# Side-chain variation in a minibinder against a TetR family regulator

The target was a TetR family transcriptional regulator from Nonomuraea.

Target sequence: MTGLRELQRRRVREAISTAAITLFLERGFDEVSVAEIAAAAGVSKPTLFKYFATKEDLVLHRITDHLGEPARVVRARAEGERPVAALRRHFLDGLARHDPVTGLNDDPEVVAYHRLVFFGAPSLLGRLHQFMAEDEEALAEALAETTDELTARLLAGQAVATQRVLARRNWQLLADGRPMAEVEAEAVRAAEQGFGMLPG

Starting binder sequence: PPLTPEDEVQLEDFKKFAKFLRLYNGEGSGDSDDSRRRNRERDERRARRLLLTNKANAAGDEDELERLARDPD

Structure prediction before any mutation:
């Protein structure tokens, strides 16, 4: 029964998040209260806060599923593969799959969700940057396994910033109405440029 | 049980969100007519389950929440 309780909890959490994101996309982040979201999800406000610590977490829950991914890519790389090469390969693979985290996904709901994250409220963008700092710390730790601390820290900062800039650029071009085939070709070239600037 | 007209309106929003979840999880990426149909059917099932979960929460219906939790994706 432990597994069933976990499934029930995850599905309730997902239902709350669904109601929240739907309302935020319709009305704007600042125009929807936590009380309204709780009512739409059929829960009390205290119950909602058991699932989501903050209003921002109602939106960013989907992005937090990807926390630590750069560090995991580096640690799981093939013997002999350099860390930057592994990160480059992972990002290019994501572009080929149109993975939403690369920004290269033109589904209208994905584009709208990212608009909410980037422009919906300063607190959302601020929270996103906190998660990026966590990714940078984890990546620095993974890199420090094979190089000195300063080099690992510098490379981690550079790699996370590169991924952020590339993903934001890809999203912006699609949000501006550029055709996917055109944006994808540019995204590959930009990724090769960005990762080529990194040491190692 | 049958959905109310208000439920049907909300279901359309949940279908969009179900597609969003599928894309973020890397699920069902094929381009054939069959793949697109299967993905739409999966999205519709997930959307219905999310809606019913919200309704069960609102009603305090723990038996229904348990039933929905047992239902596979």
């Amino acid at each position: 029964m432990t597994g069933l309780r976990e499934l029930q909890r995850r599905r309730v959490r997902e239902a709350i998040s669904t109601a929240a994101i739907t309302l935020f996309l319709e009305r704007g982040f600042d125009e929807v209260s936590v009380a309204e979201i709780a009512a739409a999800a059929g829960v009390s406000k205290p119950t909602l806060f058991k699932y989501f610590a903050t209003k921002e977490d109602l939106v960013l829950h989907r992005i937090t599923d990807h926390l630590g991914e750069p560090a995991r890519v580096v640690r799981a790389r093939a013997e002999g593969e350099r860390p930057v090469a592994a990160l480059r390969r992972h990002f290019l693979d994501g572009l080929a799959r149109h993975d939403p985290v690369t920004g290269l996904n033109d589904d209208p709901e994905v584009v709208a969700y990212h608009r909410l994250v980037f422009f919906g409220a300063p607190s959302l963008l601020g929270r996103l940057h906190q998660f990026m700092a966590e990714d940078e710390e984890a990546l620095a730790e993974a890199l420090a396994e094979t190089t000195d601390e300063l080099t690992a820290r510098l490379l981690a900062g550079q790699a996370v910033a590169t991924q952020r800039v590339l993903a934001r650029r890809n999203w912006q071009l699609l949000a501006d109405g550029r055709p996917m085939a055109e944006v994808e070709a540019e995204a590959v070239r930009a990724a090769e440029q960005g990762f080529g600037m990194l040491p190692g | 049980p049958p959905l109310t007209p208000e439920d049907e309106v909300q279901l359309e929003d949940f279908k969009k969100f179900a597609k969003f979840l599928r894309l973020y999880n890397g699920e069902g990426s094929g381009d054939s007519d069959d793949s697109r149909r299967r993905n739409r059917e999966r999205d519709e099932r997930r959307a219905r389950r999310l809606l019913l979960t919200n309704k069960a929460n609102a009603a305090g219906d723990e038996d229904e929440l348990e039933r929905l939790a047992r239902d596979p994706d």

All structures and changes in binding described here were predicted by computation, and none was checked by experiment.

## 1. D13->K

The first mutant carried D13->K in binder helix 1, where the aspartate lay against target T22 and near the similarly charged E26. Predicted binding was stronger, and this became the best design so far. The lysine still touched T22 and formed a salt bridge with E26. Turning repulsion into attraction probably outweighed the loss of a salt bridge between binder R46 and target E14.

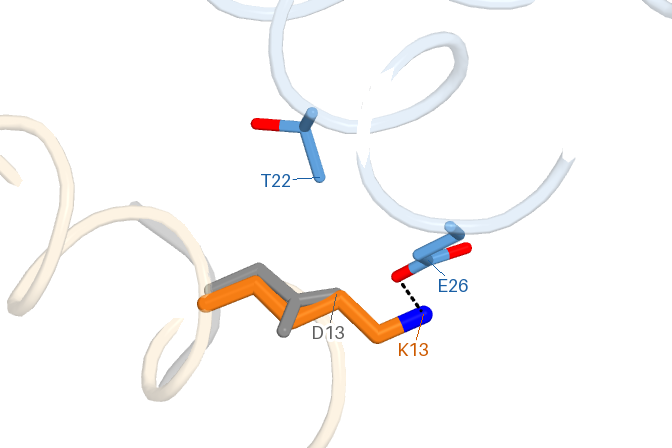
Binder D13->K, with the old side chain in gray, the new one in orange, and target T22 and E26 in blue. Here and below, any dashes link polar atoms that lie close in one sampled model; the description keeps to bonds found in a majority of the models.

## 2. L21->E and T53->I

L21->E replaced a helix 1 leucine touching target E14 and R62, while T53->I replaced a helix 2 threonine touching target V12 and A15. The pair was computed to be highly unfavorable and was dropped. The binder could not be placed reliably. A carboxylate near E14 or crowding around A15 could have been responsible.

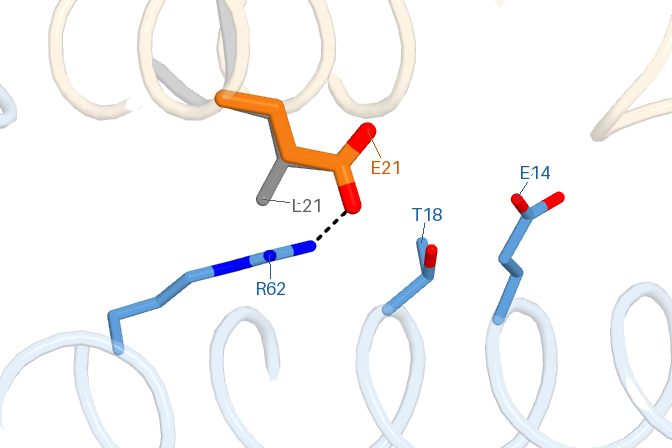
Binder L21->E with target E14, T18 and R62.

## 3. A69->G

In binder helix 3, A69->G removed a methyl group that rested on target Q8. Predicted binding was weaker, so alanine stayed. Glycine only grazed target L7 and R11, and binder L21 lost contact with target E14. Reduced packing and glycine's tendency to loosen helices were plausible causes.

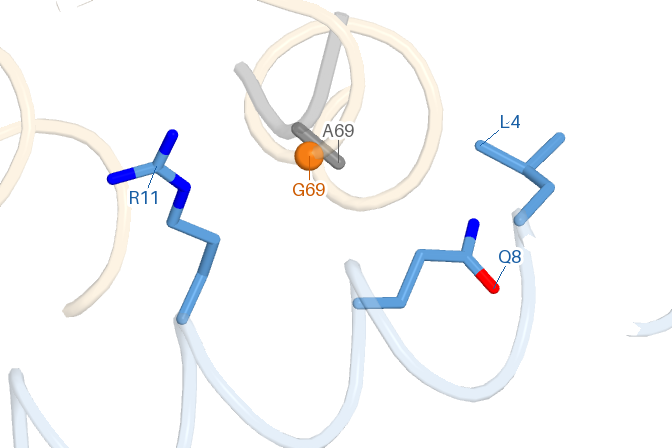
Binder A69->G with target L4, Q8 and R11.

## 4. A69->L

A69->L enlarged the same side chain beside target Q8. The mutation was predicted to be very harmful and was rejected. No dependable bound arrangement emerged. Together with the glycine result, this suggested a tight space that accommodated a methyl group but little more.

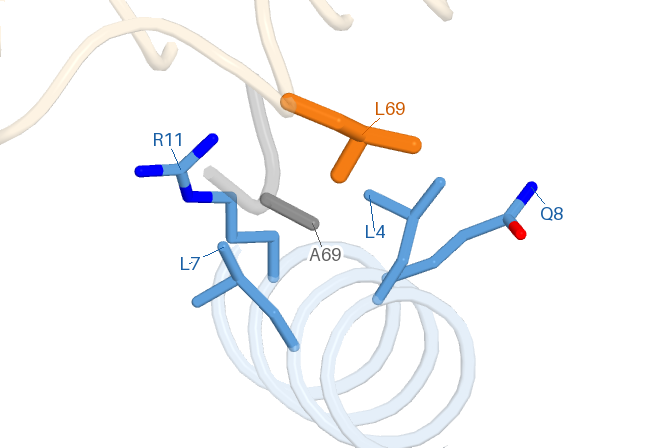
Binder A69->L near target L4, L7, Q8 and R11.

## 5. L50->W and A69->K

This mutant combined L50->W, at a helix 2 leucine lying across target E14, A15 and T18, with A69->K beside target Q8. Predicted binding was far weaker, and neither mutation was kept. The binder's position was uncertain. Lysine may have overfilled position 69, as leucine seemed to, although the bulky tryptophan could also have interfered.

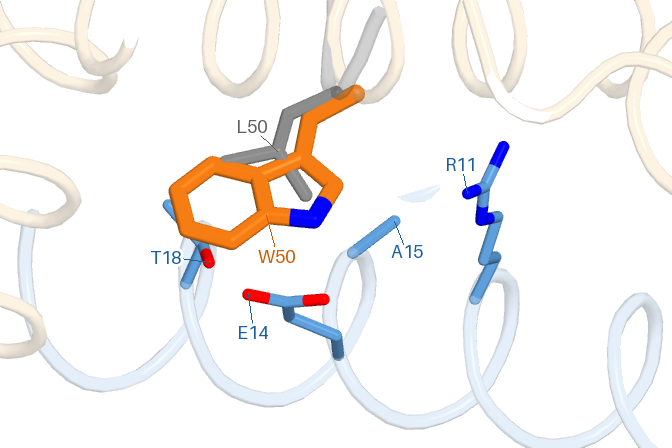
Binder L50->W, shown in the earlier design's pose, with target R11, E14, A15 and T18.

## 6. L50->D and N57->L

L50->D changed that same leucine, and N57->L replaced a helix 2 asparagine that touched target G42 and V43 and hydrogen-bonded to the A41 backbone. The combination was computed to be highly favorable and became the best design so far.

Binder D50 hydrogen-bonded to target T18, while binder L57 reached target V12 as well as G42 and V43. Binder F14 also gained contact with target T22, though a few other contacts lapsed. The new hydrogen bond and wider nonpolar packing may both have helped, but their contributions could not be separated.

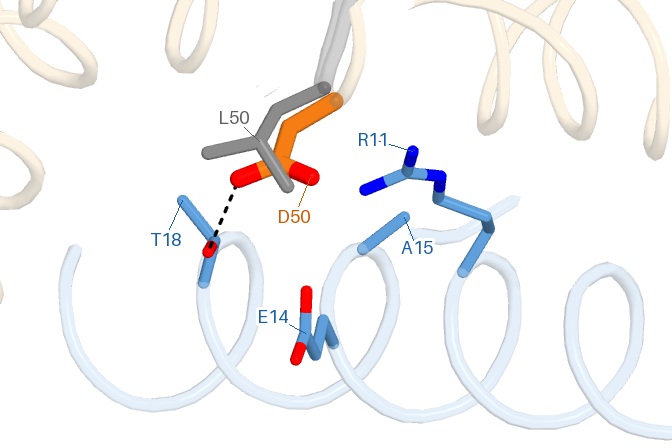
Binder L50->D with target R11, E14, A15 and T18.

## 7. F20->N and L57->F

F20->N removed a helix 1 ring lying against target E109, V110 and Y113, and L57->F enlarged the leucine facing target V12, G42 and V43. Predicted binding weakened sharply, and the mutant was discarded. No trustworthy model of the complex resulted. Lost nonpolar surface at position 20 or excess bulk at 57 might explain this.

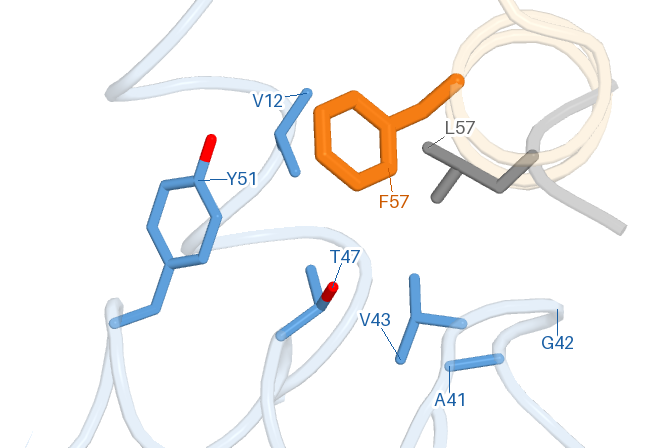
Binder L57->F near target V12, A41, G42 and V43.

## 8. F17->V and F20->I

F17->V and F20->I shortened two helix 1 side chains, the first touching target T18, I21 and R62, the second E109, V110 and Y113. Together they were predicted to be helpful, and both entered the best design so far.

The valine met target T18, I21 and T22, the isoleucine retained E109 and Y113, and binder K19 and L23 gained contacts with target E109 and P100, respectively. Smaller nonpolar groups perhaps let the helix settle more comfortably.

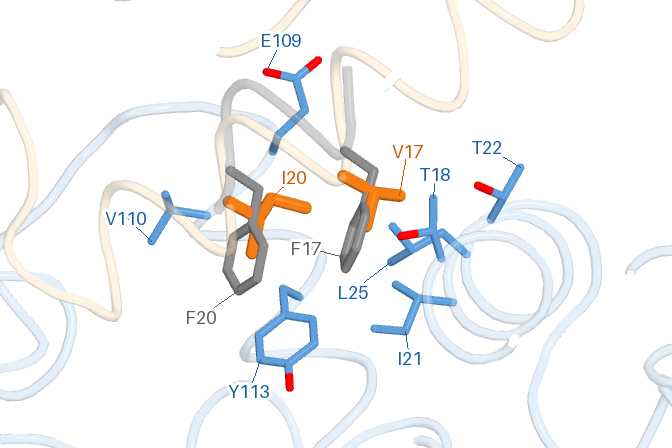
Binder F17->V and F20->I with target T18, I21, T22, E109, V110 and Y113.

## 9. N54->V

N54->V replaced a helix 2 asparagine next to target A15 and A41. Predicted binding was essentially unchanged, and the mutation was not adopted. Valine kept both contacts, suggesting that the amide was dispensable. Elsewhere, binder Y24 lost its hydrogen bond to target H114 without evident cost.

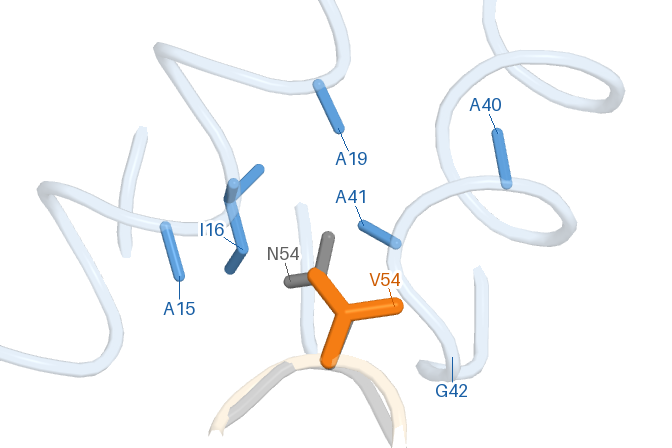
Binder N54->V near target A15, I16, A40 and A41.

## 10. V17->Y and L68->Y

V17->Y altered the valine against target T18, I21 and T22, and L68->Y altered a helix 3 residue whose backbone hydrogen-bonded to target R11. The pair was computed to be unfavorable and was set aside. Binder Y17 no longer touched T22, and Y68 merely brushed R11. Either the poorer fit or the missing hydrogen bond could have contributed.

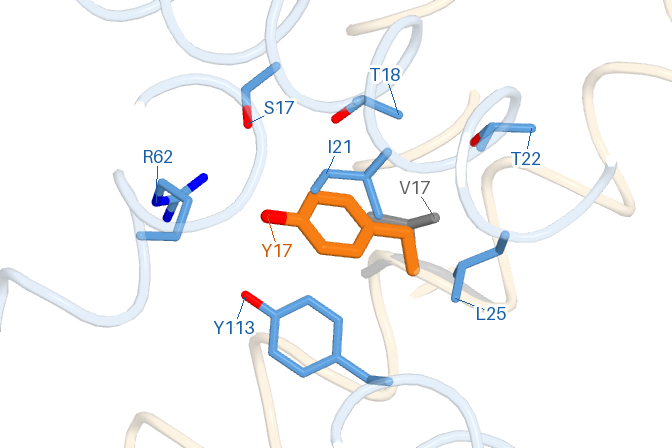
Binder V17->Y with target T18, I21, T22 and L25.

## 11. Y24->F

Y24->F removed the hydroxyl of a helix 1 tyrosine that sat among target I63, P100, V101 and Y113 and hydrogen-bonded to H114. The mutation was predicted to be harmless but offered no gain, so tyrosine remained. Phenylalanine touched all the same residues, implying that the ring mattered more than its hydroxyl.

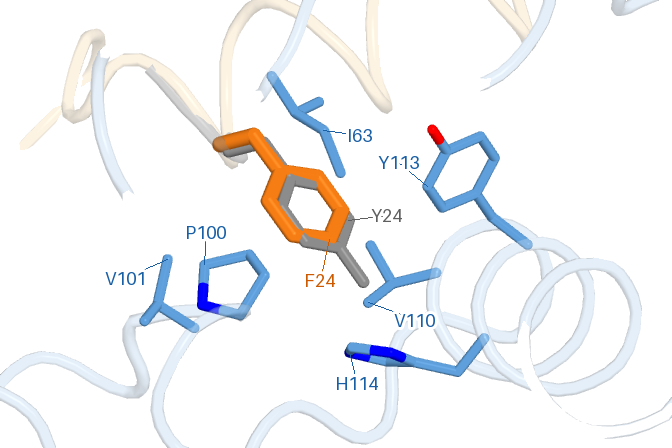
Binder Y24->F among target I63, P100, V101, Y113 and H114.

## 12. L21->I and E62->D

L21->I reshaped the leucine against target R62, while E62->D shortened a glutamate in binder helix 3 that scarcely reached target Q8. The computed effect was neutral, and neither was retained. Isoleucine preserved the contact with target R62, and the aspartate had no stable partner. Both mutations were probably conservative enough to be tolerated.

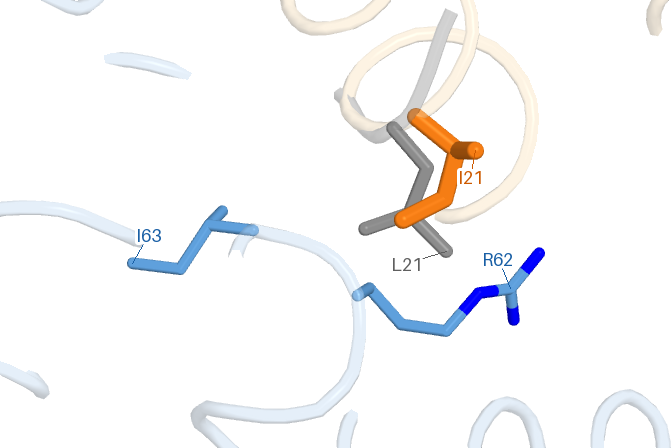
Binder L21->I beside target R62 and I63.

## 13. V17->Y and K19->W

V17->Y, facing target T18, I21 and T22, was paired with K19->W, at a helix 1 lysine salt-bridged to target D107 and E109. Predicted binding was much weaker, and the mutant was rejected. The tyrosine shifted to target T22, L25 and E109, while tryptophan lay against E109, V110 and Y113. Losing both salt bridges was a likely cost, though the tyrosine may have shared responsibility.

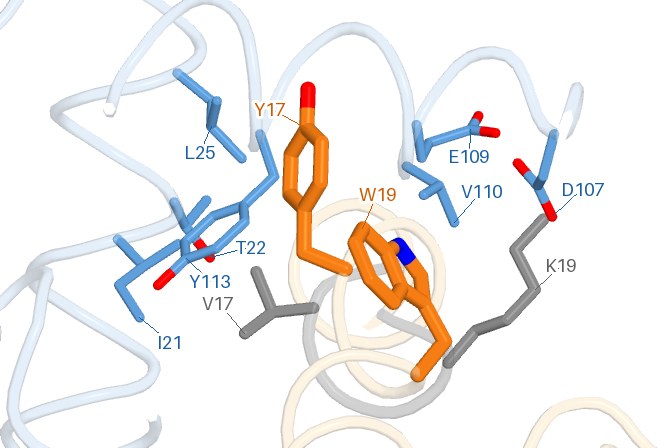
Binder V17->Y and K19->W with target T22, L25, D107, E109, V110 and Y113.

## 14. S29->D

S29->D added charge at a binder loop position with no lasting target contact. Predicted binding held steady, and serine was kept. The aspartate also found no regular partner, which probably explained the indifference.

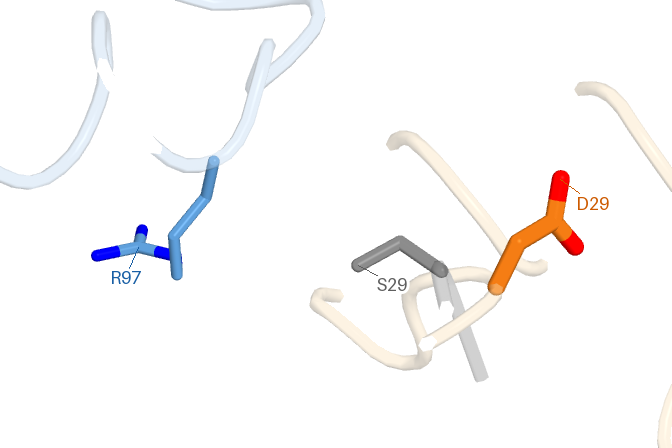
Binder S29->D with target R97.

## 15. V17->N

V17->N put an amide where valine touched target T18, I21 and T22. It was predicted to be harmful and was not carried forward. Asparagine hydrogen-bonded to T22, but binder L68 lost its backbone hydrogen bond to target R11. The new bond probably did not repay the cost of removing water from an amide beside the target's nonpolar I21.

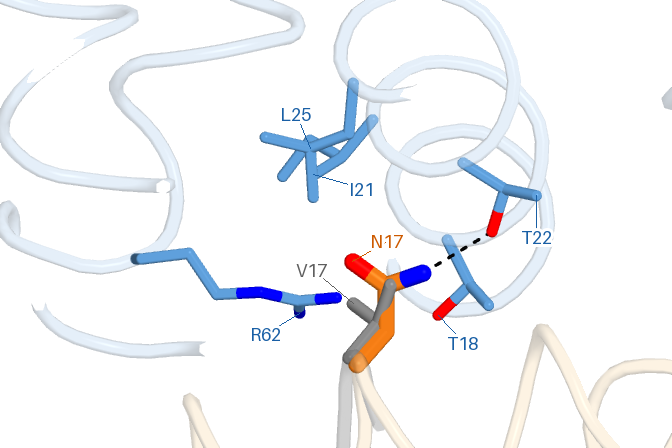
Binder V17->N near target T18, I21 and T22.

## 16. L23->F and N54->V

L23->F enlarged a helix 1 leucine touching target P100, and N54->V again replaced the asparagine beside target A15 and A41. The pair was computed to make little difference and was left out. Phenylalanine additionally reached target N105, D107 and V110, while valine kept the existing contacts. Contacts lost by binder Y24 and L68 may have offset any benefit.

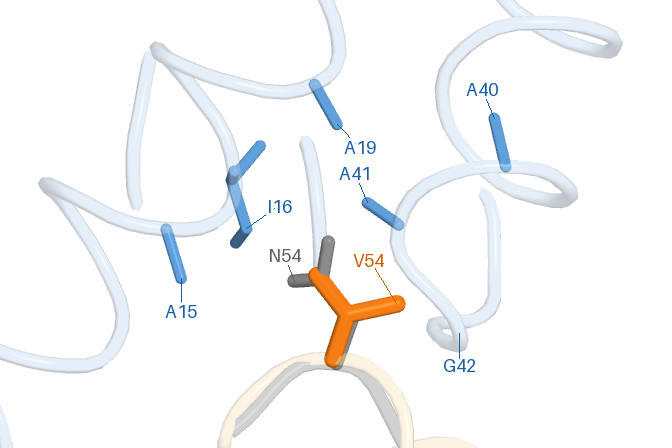
Binder N54->V with target A15, A19, A41 and G42.

## 17. N25->D and P72->A

N25->D changed a helix 1 residue lightly touching target R62 and H66, and P72->A changed a loop residue grazing target R11. Predicted binding stayed about level, so neither was adopted. The aspartate formed a salt bridge with R62 but approached target D65, and attraction and repulsion may have cancelled. The alanine made no persistent contact.

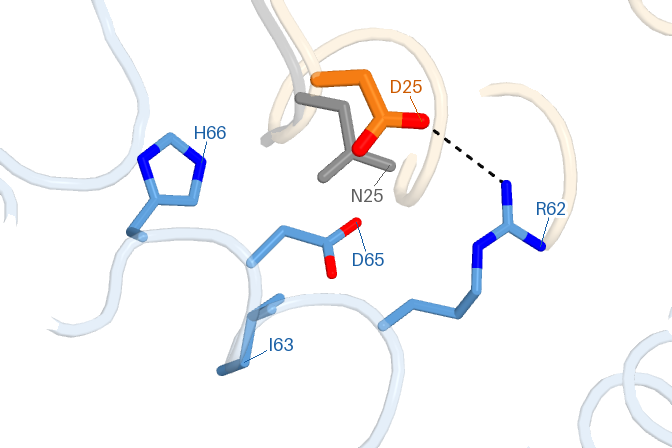
Binder N25->D near target R62, D65 and H66.

## What the predictions favored

The best design overall was mutant 8, carrying D13->K, F17->V, F20->I, L50->D and N57->L. Its complex was modelled with confidence, and its predicted binding was far stronger than that of the starting binder.

Final binder sequence: PPLTPEDEVQLEKFKKVAKILRLYNGEGSGDSDDSRRRNRERDERRARRDLLTNKALAAGDEDELERLARDPD

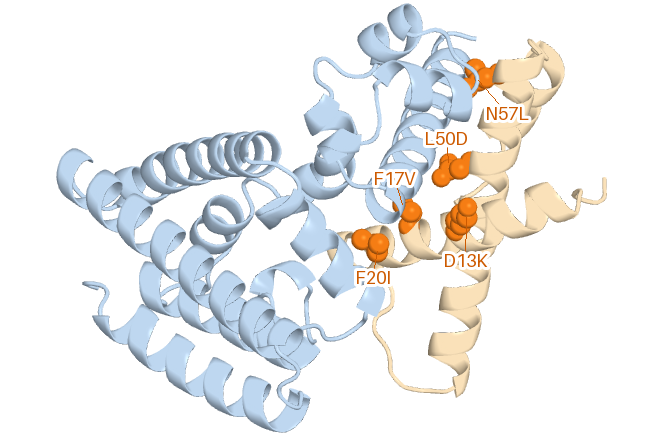
The final complex, with the target in pale blue, the binder in pale orange, and side chains differing from the start as orange spheres.

On binder helix 1, the predictions favored lysine at 13 opposite target E26, and probably at 19 opposite target D107 and E109. Compact nonpolar residues at 17 and 20, tested together, suited the target surface around I21 and Y113. Either tyrosine or phenylalanine served at 24, against target P100, V101 and H114.

On helix 2, the preferred pairing was aspartate at 50, hydrogen-bonded to target T18, with leucine at 57 against target V12 and V43. Helix 3 did best with alanine at 69, while neighboring backbone groups and binder D73 engaged target R11.

The clearest choices to avoid were glycine or leucine at 69 and asparagine at 17. Paired mutations also cast suspicion on tyrosine at 17 or 68, polar residues at 20 or 21, isoleucine at 53, and large rings at 19, 50 or 57. An added hydrogen bond or salt bridge did not ensure stronger predicted binding, and its value appeared to depend on the surrounding target residues.